# Reading the interface between a minibinder and a Fido domain protein

A methionine on one helix of the target, a Fido domain-containing protein from Pseudomonas, met the starting binder in two ways, through nonpolar packing and through a hydrogen bond to its backbone. The binder was a 63-residue miniprotein with three helices. All structures here were modeled, and the effects on binding are estimates that no experiment has tested.

Target sequence: MPARCKGLLYLSCEDLILINERLIKMKTPGEICGVLSQASLETAQQSIGLHRYFAQTEDVITLASVLFESLARNHPFHNANKRTAVVATSIFMLMNGYELTAPGDDLVEIAVAVVTHVVDRETLEDFLYHWHRPIDELEALGNDSLRRLIDRTMIG

Starting binder: MKKELRELMKSVIVKELKKARENGNEYITPELLKLLLPYALADDDDDDDDDEVEEIISPFANE

This is the structural model for those sequences.
């Protein structure tokens, strides 16, 4: 039964807080930084493991979609919740073997669509499947999309 | 970030992630996250940002 989890790495609540803080400090240093709701943050962090258990899946992209949706909709931070959802999802995929290569405009659009319930989690999952690549097969790093997302939300 | 630096960071990241998985870790260390974060946030330094605004003030502007 043992180290079955050897293939999956998770982000803790402290990791999610660090991501949110760095996003704000790097791109929008005037925004209030910090946790708005600890309970919402804990729920979002726990959502991956719960979905893995109940759906009996270790599909990284499926679990990434759960994390994305939870962060974007639960609003655990004072600011940058959509940006944090995008970056945390990208990091979760990266640390589990995949890069998210979606263009920045598409990332902004999907993040807004998730928050406004225009897109359900299954559609978000399809989006992530479309834009994922194994890390050791990357031809070019698609982080231009993340940069554009961060830049655009800094202005809003 | 330059492509060369990005590829070097990718190489280091992949190696550290393999170690974490082989150790049976469930969570990454804060040190590894601090490496992953700039990689995930980095833009292409050669990207076309707002330099075009400075070109509008061309040599013909008020010369």
């Amino acid at each position: 039964m043992p180290a079955r989890c050897k293939g999956l790495l998770y982000l803790s609540c402290e990791d999610l807080i660090l991501i949110n803080e760095r996003l704000i400090k790097m791109k929008t240093p005037g925004e209030i930084c910090g946790v708005l709701s600890q309970a919402s943050l804990e729920t979002a962090q726990q959502s991956i493991g719960l979905h893995r258990y109940f759906a009996q899946t270790e599909d990284v992209i499926t679990l990434a979609s759960v994390l994305f949706e939870s962060l974007a909709r639960n609003h655990p931070f004072h600011n940058a919740n959509k940006r944090t959802a995008v970056v945390a999802t990208s990091i979760f995929m990266l640390m589990n073997g995949y890069e998210l290569t979606a263009p920045g405009d598409d990332l902004v659009e999907i993040a807004v669509a998730v928050v406004t319930h225009v897109v359900d989690r299954e559609t978000l999952e399809d989006f992530l499947y479309h834009w994922h690549r194994p890390i050791d097969e990357l031809e070019a790093l698609g982080n231009d999309s993340l940069r554009r997302l961060i830049d655009r939300t800094m202005i809003g | 970030m330059k492509k060369e630096l990005r590829e070097l960071m990718k190489s280091v990241i992949v190696k550290e992630l393999k170690k974490a998985r082989e150790n049976g870790n469930e969570y990454i260390t804060p040190e590894l996250l601090k490496l992953l974060l700039p990689y995930a946030l980095a833009d292409d330094d050669d990207d076309d940002d707002d330099d075009e605004v400075e070109e509008i003030i061309s040599p013909f502007a008020n010369e």

That methionine was target M95. Binder L17 and I28 packed against it, and binder R21 made the hydrogen bond. The loop after the binder's first helix ran along target L9 to S12, while its second helix covered a largely nonpolar surface including target I19, V87, I91 and L94.

Each mutant was built on the best design so far, called the template, and compared with it. All substitutions were in the binder.

## 1. S11K

After S11K, the binder showed a predicted gain in affinity over the template. In helix 1, S11 had made no lasting contact, whereas the lysine packed against target A140. Lysine's long hydrocarbon stem may have supplied reach that serine lacked. The binder also shifted, and its E26 stopped packing on target Y10. This mutant became the template.

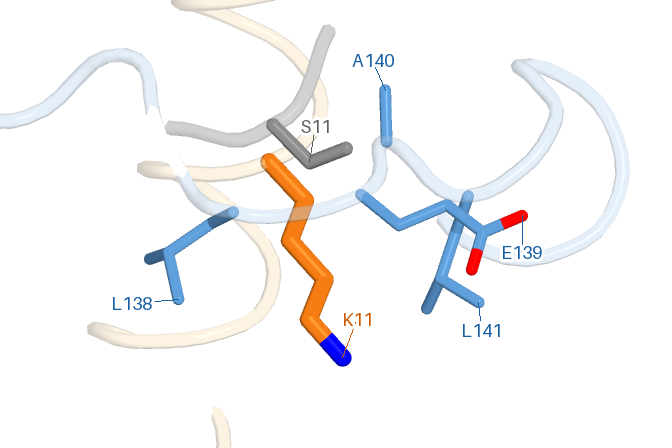
S11K near target L138 to L141, with the old binder overlaid on the new pose, the old side chain in gray, the new in orange and the target's residues in blue. These views use one predicted model apiece and draw its polar contacts as dashes; only those that persist from model to model count as bonds in the text.

## 2. N25E+K34E

Relative to the template, N25E+K34E made the design a better predicted binder. Loop position 25 only grazed target L8 and L9 before and after, adding a faint touch on target G7. In helix 2, K34 had no steady partner, but E34 formed a salt bridge with target R22. Reversing the charge beside an arginine is a plausible explanation, although the pose moved and neither substitution was tested alone. Both were kept.

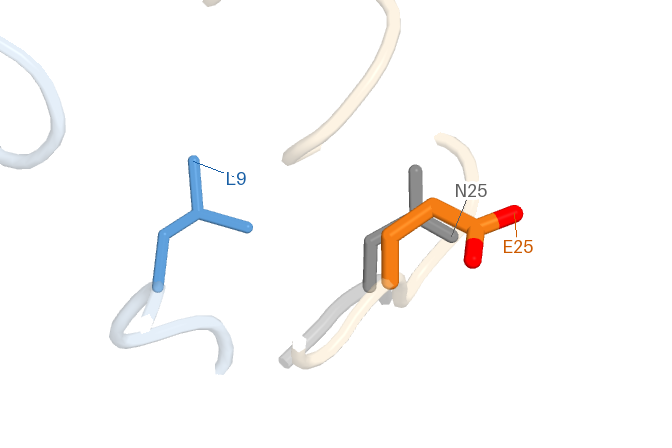
N25E beside target L9.

## 3. L17M

When it came to L17M, modeled binding got far worse. The helix 1 methionine still packed on target M95 and also reached target L9, but the binder shifted. Its R6 lost a salt bridge to target E99, its L37 and Y39 stopped packing on target I91 and E99 respectively, and its K10 came near the like-charged target R133. The compact, branched leucine probably seated the helix better than a longer, flexible chain could. L17 stayed.

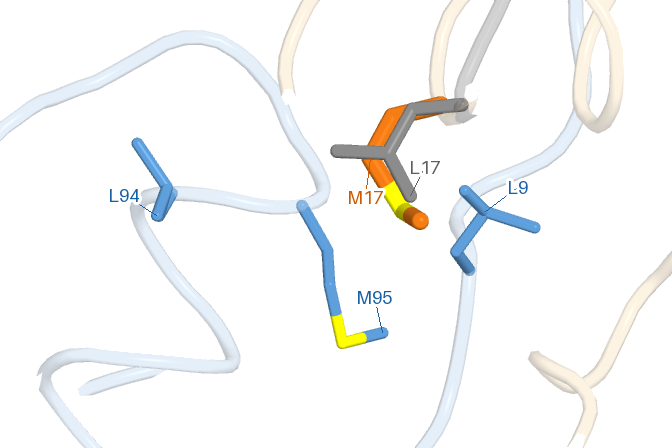
L17M with target L9, L94 and M95.

## 4. Y27E+A40G

The short version for Y27E+A40G was a large predicted loss of binding. The loop's Y27 had lain against target Y10, L11 and S12, while glutamate only brushed target L9 and Y10. In helix 2, A40 had packed on target I91, which glycine scarcely reached. The shifted binder found new contacts with target L138, L146 and L149 but lost others. Either the missing ring or a smaller, helix-loosening glycine could have been responsible, and both substitutions were dropped.

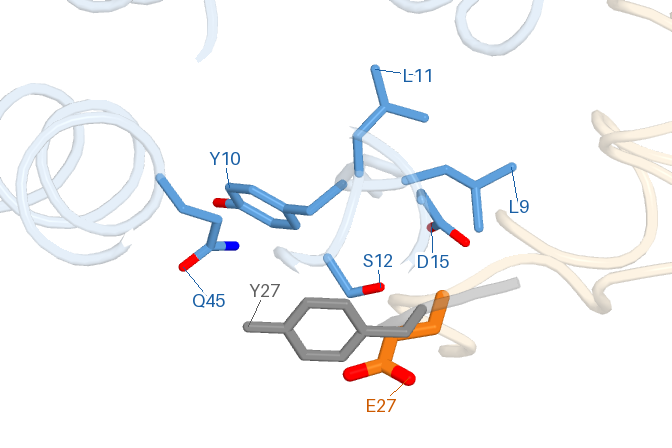
Y27E with target L9 to S12, D15 and Q45.

## 5. A61L

With A61L swapped in, the binder was expected to bind much like the template. Neither alanine nor leucine at this helix 3 position held a contact with the target, so the extra nonpolar surface apparently had nothing to bury itself against. The template was unchanged.

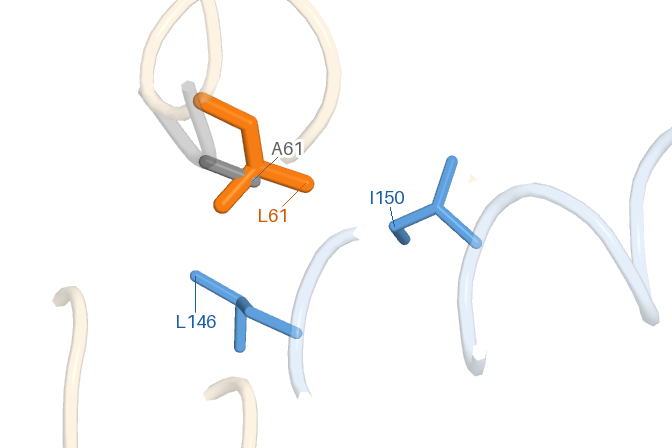
A61L near target L146 and I150, with the old binder overlaid on the new pose.

## 6. L41Q

Benchmarked against the template, L41Q came out lower in predicted binding. L41, in helix 2, had packed on target M26 and V87. Glutamine merely skimmed target L23 and V87, and the pose changed. A polar amide probably suited this greasy patch poorly, since those side chains offer little to replace its hydrogen bonds with water. The substitution was not kept.

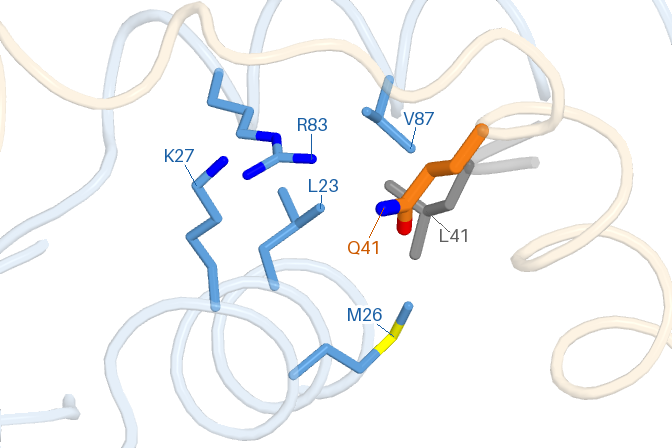
L41Q among target L23, M26, K27, R83 and V87.

## 7. L37I

After L37I, the model indicated a gain in affinity. Both isomers packed on target I19 and R22 from helix 2, but isoleucine exchanged the contact with target I91 for one with target L18. Size and nonpolar character were unchanged, so branching closer to the backbone presumably fitted this surface better. I37 joined the template.

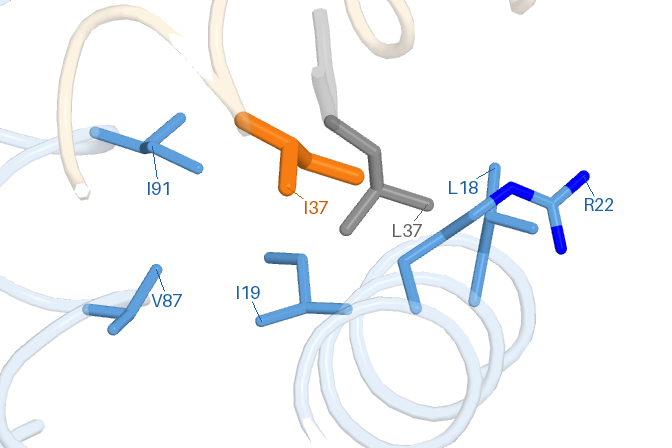
L37I among target L18, I19, R22, V87 and I91.

## 8. E16I+S58N

Relative to the template, E16I+S58N made the design a far poorer predicted binder. Neither position 16 in helix 1 nor position 58 in helix 3 touched the target steadily, before or after, so the contacts did not explain the loss. The pose shifted, perhaps through an effect on the binder's own fold. The pair was discarded.

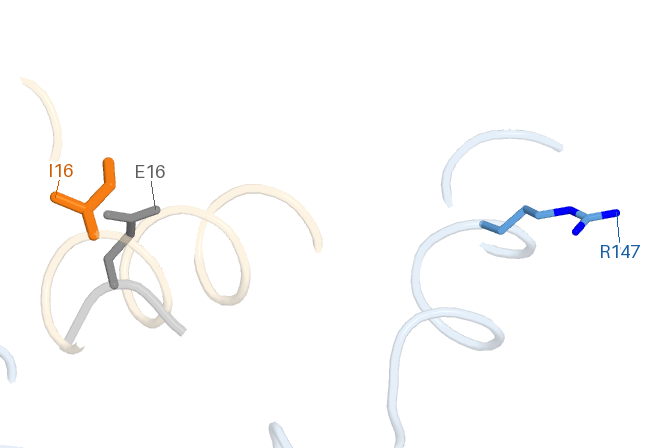
E16I near target R147.

## 9. M9A+S58K

As for M9A+S58K, predicted binding stayed about where it was. These positions, in helices 1 and 3, had no stable target contact in either form. Elsewhere, binder D49 gained a salt bridge to target K27 while binder R6 lost its bridge to target E99. Position 58 could evidently tolerate at least one replacement in this combination. The template stood.

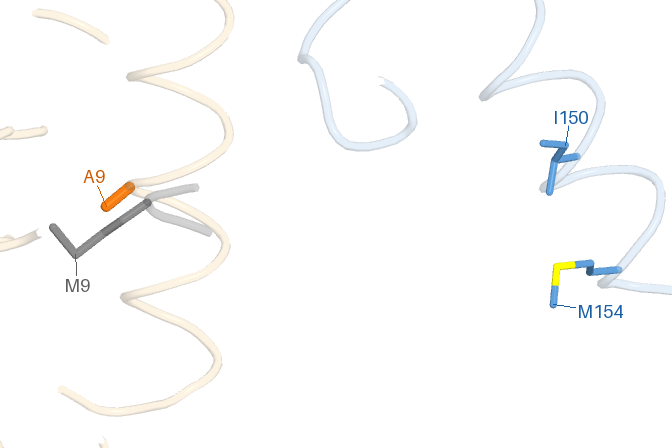
M9A near target I150 and M154.

## 10. K10R

For K10R, the prediction in short was no real change. Arginine preserved both the salt bridge to target E99 and the packing on target I135 that lysine had made from helix 1. In a shifted pose, it no longer sat close to target R133, and binder R21 gained a hydrogen bond to the backbone of target G7. Either long, positive side chain seemed adequate, and K10 remained.

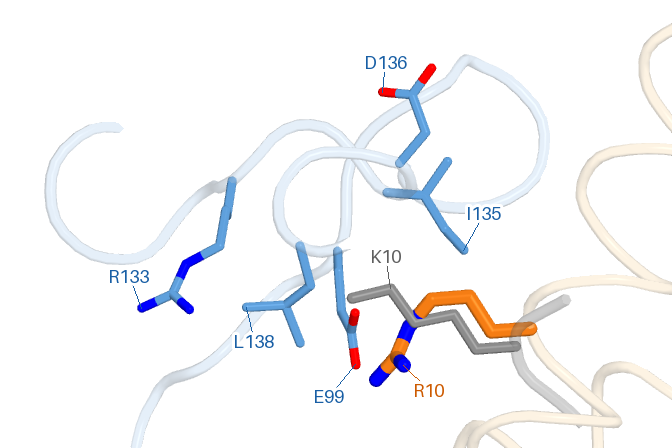
K10R with target E99, R133, I135, D136 and L138.

## 11. E63Q

Swapping in E63Q left the binder level with the template in modeled binding. The substitution removed a negative charge from the last residue of the chain, where neither side chain had a steady partner on the target. It was not carried forward.

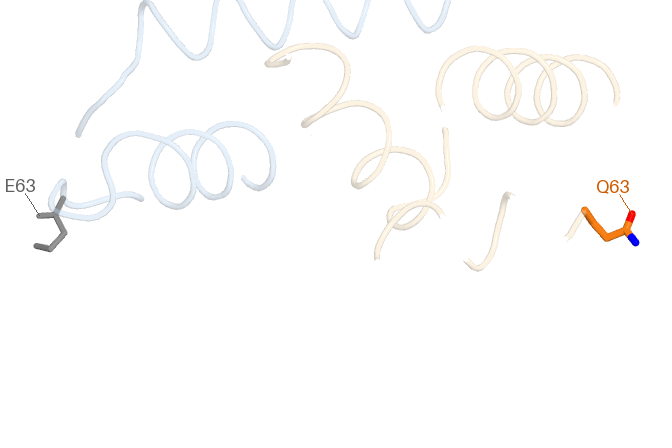
E63Q, with the old binder overlaid on the new pose and no target residue near enough to draw.

## 12. E55D+I56V

Set against the template, E55D+I56V placed lower for predicted binding. Each substitution shortened a helix 3 side chain by one carbon, and neither position engaged the target in either form. The pose moved, but the contacts gave no reason for the loss. Aspartate and valine both favor helices less than the residues they replaced, which may have mattered. Neither was kept.

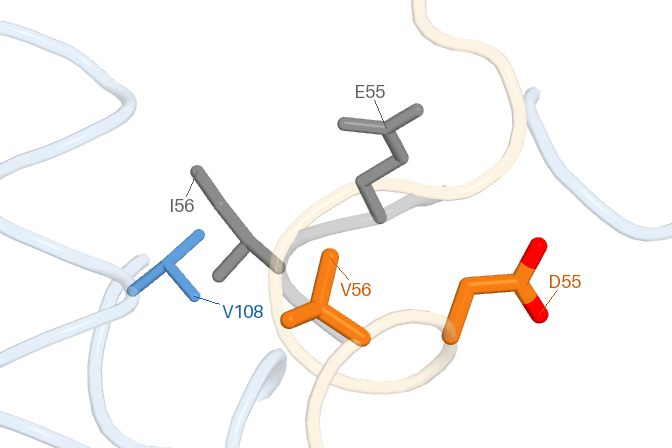
E55D+I56V near target V108, with the old binder overlaid on the new pose.

## 13. E26T+P59G

After E26T+P59G, computed affinity was on a par with the template's. Like glutamate, threonine at loop position 26 packed on target Y10 and made a backbone-to-backbone hydrogen bond with it. Such a bond does not use the side chain, which probably explains the tolerance. Position 59 in helix 3 stayed out of contact, and binder I28 stopped packing on target L9. The template was retained.

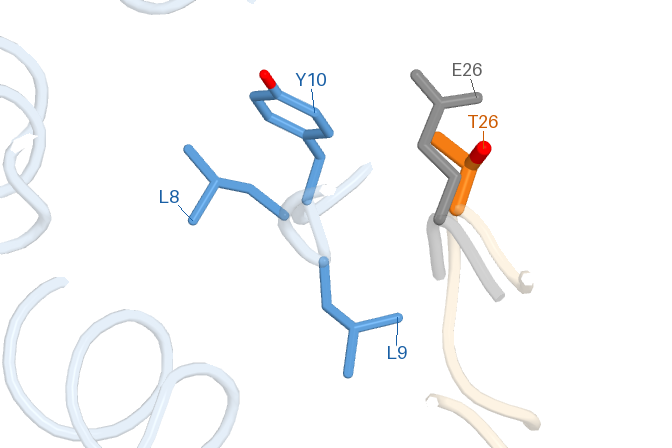
E26T alongside target L8, L9 and Y10.

## 14. D44E

Relative to the template, D44E gave an equivalent predicted binder. It lengthened a side chain in the acidic loop after helix 2 while preserving its charge, and neither version held on to the target. D44 stayed.

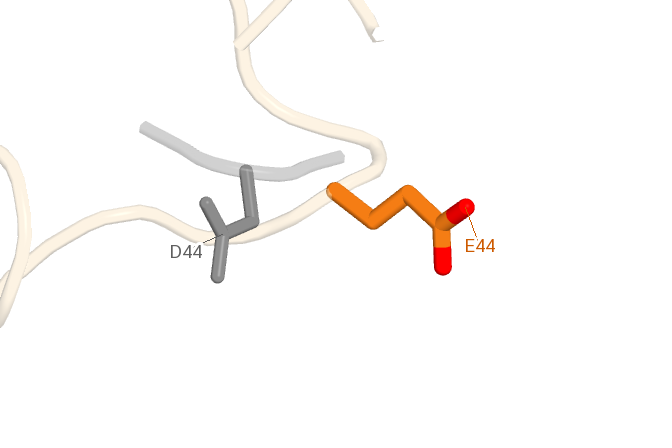
D44E, with the old binder overlaid on the new pose and no target residue within drawing range.

## 15. P38Y+L41A+D47E+E54K

When it came to P38Y+L41A+D47E+E54K, modeled binding got better. In helix 2, Y38 lightly touched target M26, where proline had made no steady contact. A41 gave up leucine's packing on target V87, kept that on M26, and formed a hydrogen bond from its backbone to target K27. Loop position 47 remained unengaged, while K54 in helix 3 newly packed on target M154.

In the shifted pose, binder L8 packed on target L149 and I150, and binder D43 paired with target K27. Binder R6 lost its bridge to target E99, and binder A40 its packing on target I91. Unlike the earlier glutamine, alanine kept position 41 nonpolar, and its small size may have let the backbone approach. No single substitution could be credited, and all four entered the template.

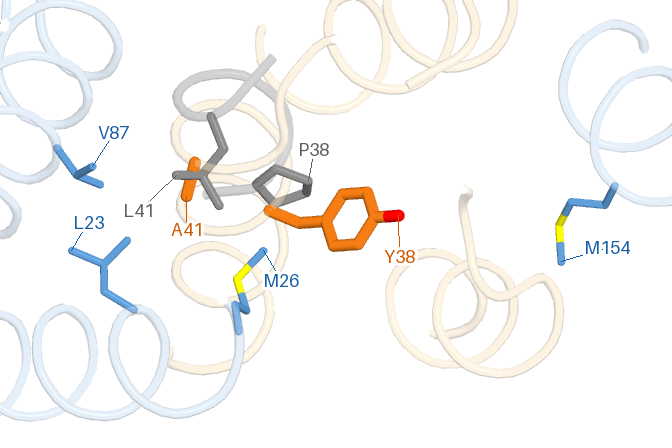
P38Y+L41A with target L23, M26, V87 and M154.

## 16. K10R+K18R

The short version for K10R+K18R was likely no change in predicted binding. In helix 1, R10 kept the bridge to target E99 and added packing on target I135, but lay close to the positive target R133. R18 formed a bridge to target E137 that K18 had not. The gains may have been offset by repulsion, or exposed bridges may simply have been worth little. Both lysines stayed.

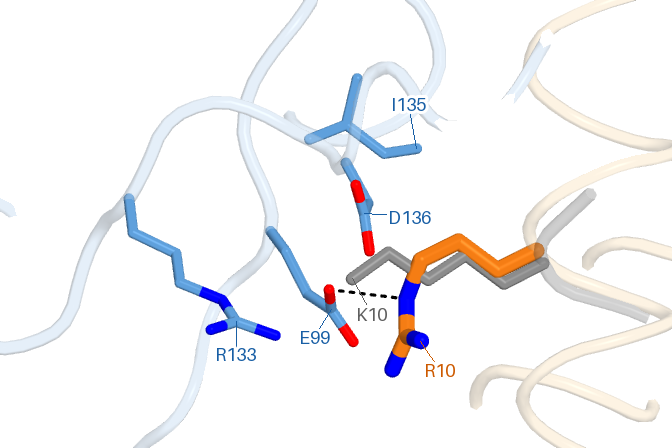
K10R with target E99, R133, I135 and D136.

## 17. L8F+K10S+I28Y+A42L

With L8F+K10S+I28Y+A42L swapped in, the design ended up a far weaker predicted binder. In helix 1, F8 kept target I150 but traded L149 and T153 for L146, while S10 lost the bridge to target E99. In the loops, Y28 held target M95 but not L9, and L42 lost alanine's light touch on target M26 and K27.

The binder shifted and gained contacts with target E139 and M26, but its Y27 left target L11 and its L33 left target I19 and I91. Bulkier side chains may have disturbed the central packing, though the blame could not be divided among the four. None was kept.

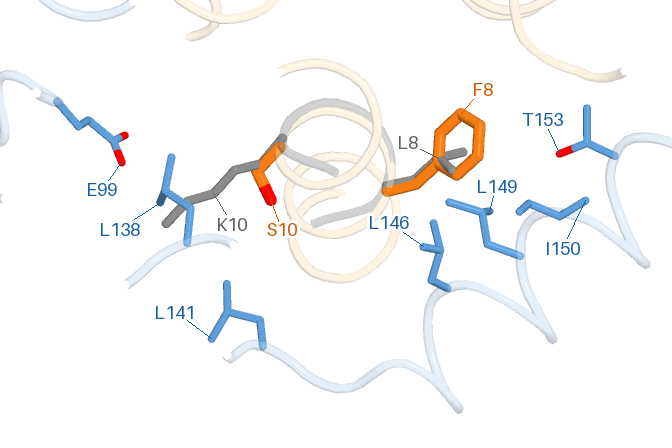
L8F+K10S with target E99, L138, L141, L146, L149, I150 and T153.

## The best design

The best design overall was mutant 15, which carried S11K+N25E+K34E+L37I+P38Y+L41A+D47E+E54K. It was predicted to bind far better than the starting binder, and its interface was modeled with confidence.

Final binder: MKKELRELMKKVIVKELKKARENGEEYITPELLELLIYYAAADDDDEDDDDEVKEIISPFANE

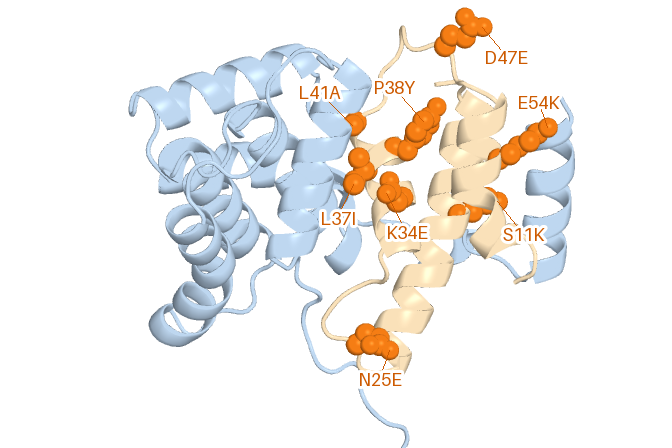
The whole final complex, with the target in pale blue, the binder in pale orange and the side chains that differ from the start as orange spheres.

## What this target wants from a binder

The predictions favored a nonpolar center, with binder L33, L36 and I37 covering target L18, I19, I91 and L94, and binder L17 and I28 against target M95. Single substitutions supported isoleucine over leucine at 37 and leucine over methionine at 17. The best design also laid binder Y27 along target Y10 to S12, anchored by the backbone of position 26, and set binder L8, K54 and I57 against the target helix bearing I150 and M154.

Around that center, the models favored complementary charge: binder E34 at target R22, lysine or arginine at binder position 10 facing target E99, and binder D43 and D46 at target K27. Lysine was preferred to serine at binder position 11, although its early contact did not persist in the best design.

The predictions argued against glutamine at binder position 41, where the nonpolar leucine and alanine both served. They also disfavored combinations that stripped side chains from 27 and 40, or that put rings at 8 and 28 while removing the charge at 10. Most changes away from the interface were neutral, but E16I+S58N and E55D+I56V lowered predicted binding, so a position without target contacts should not be assumed free to change.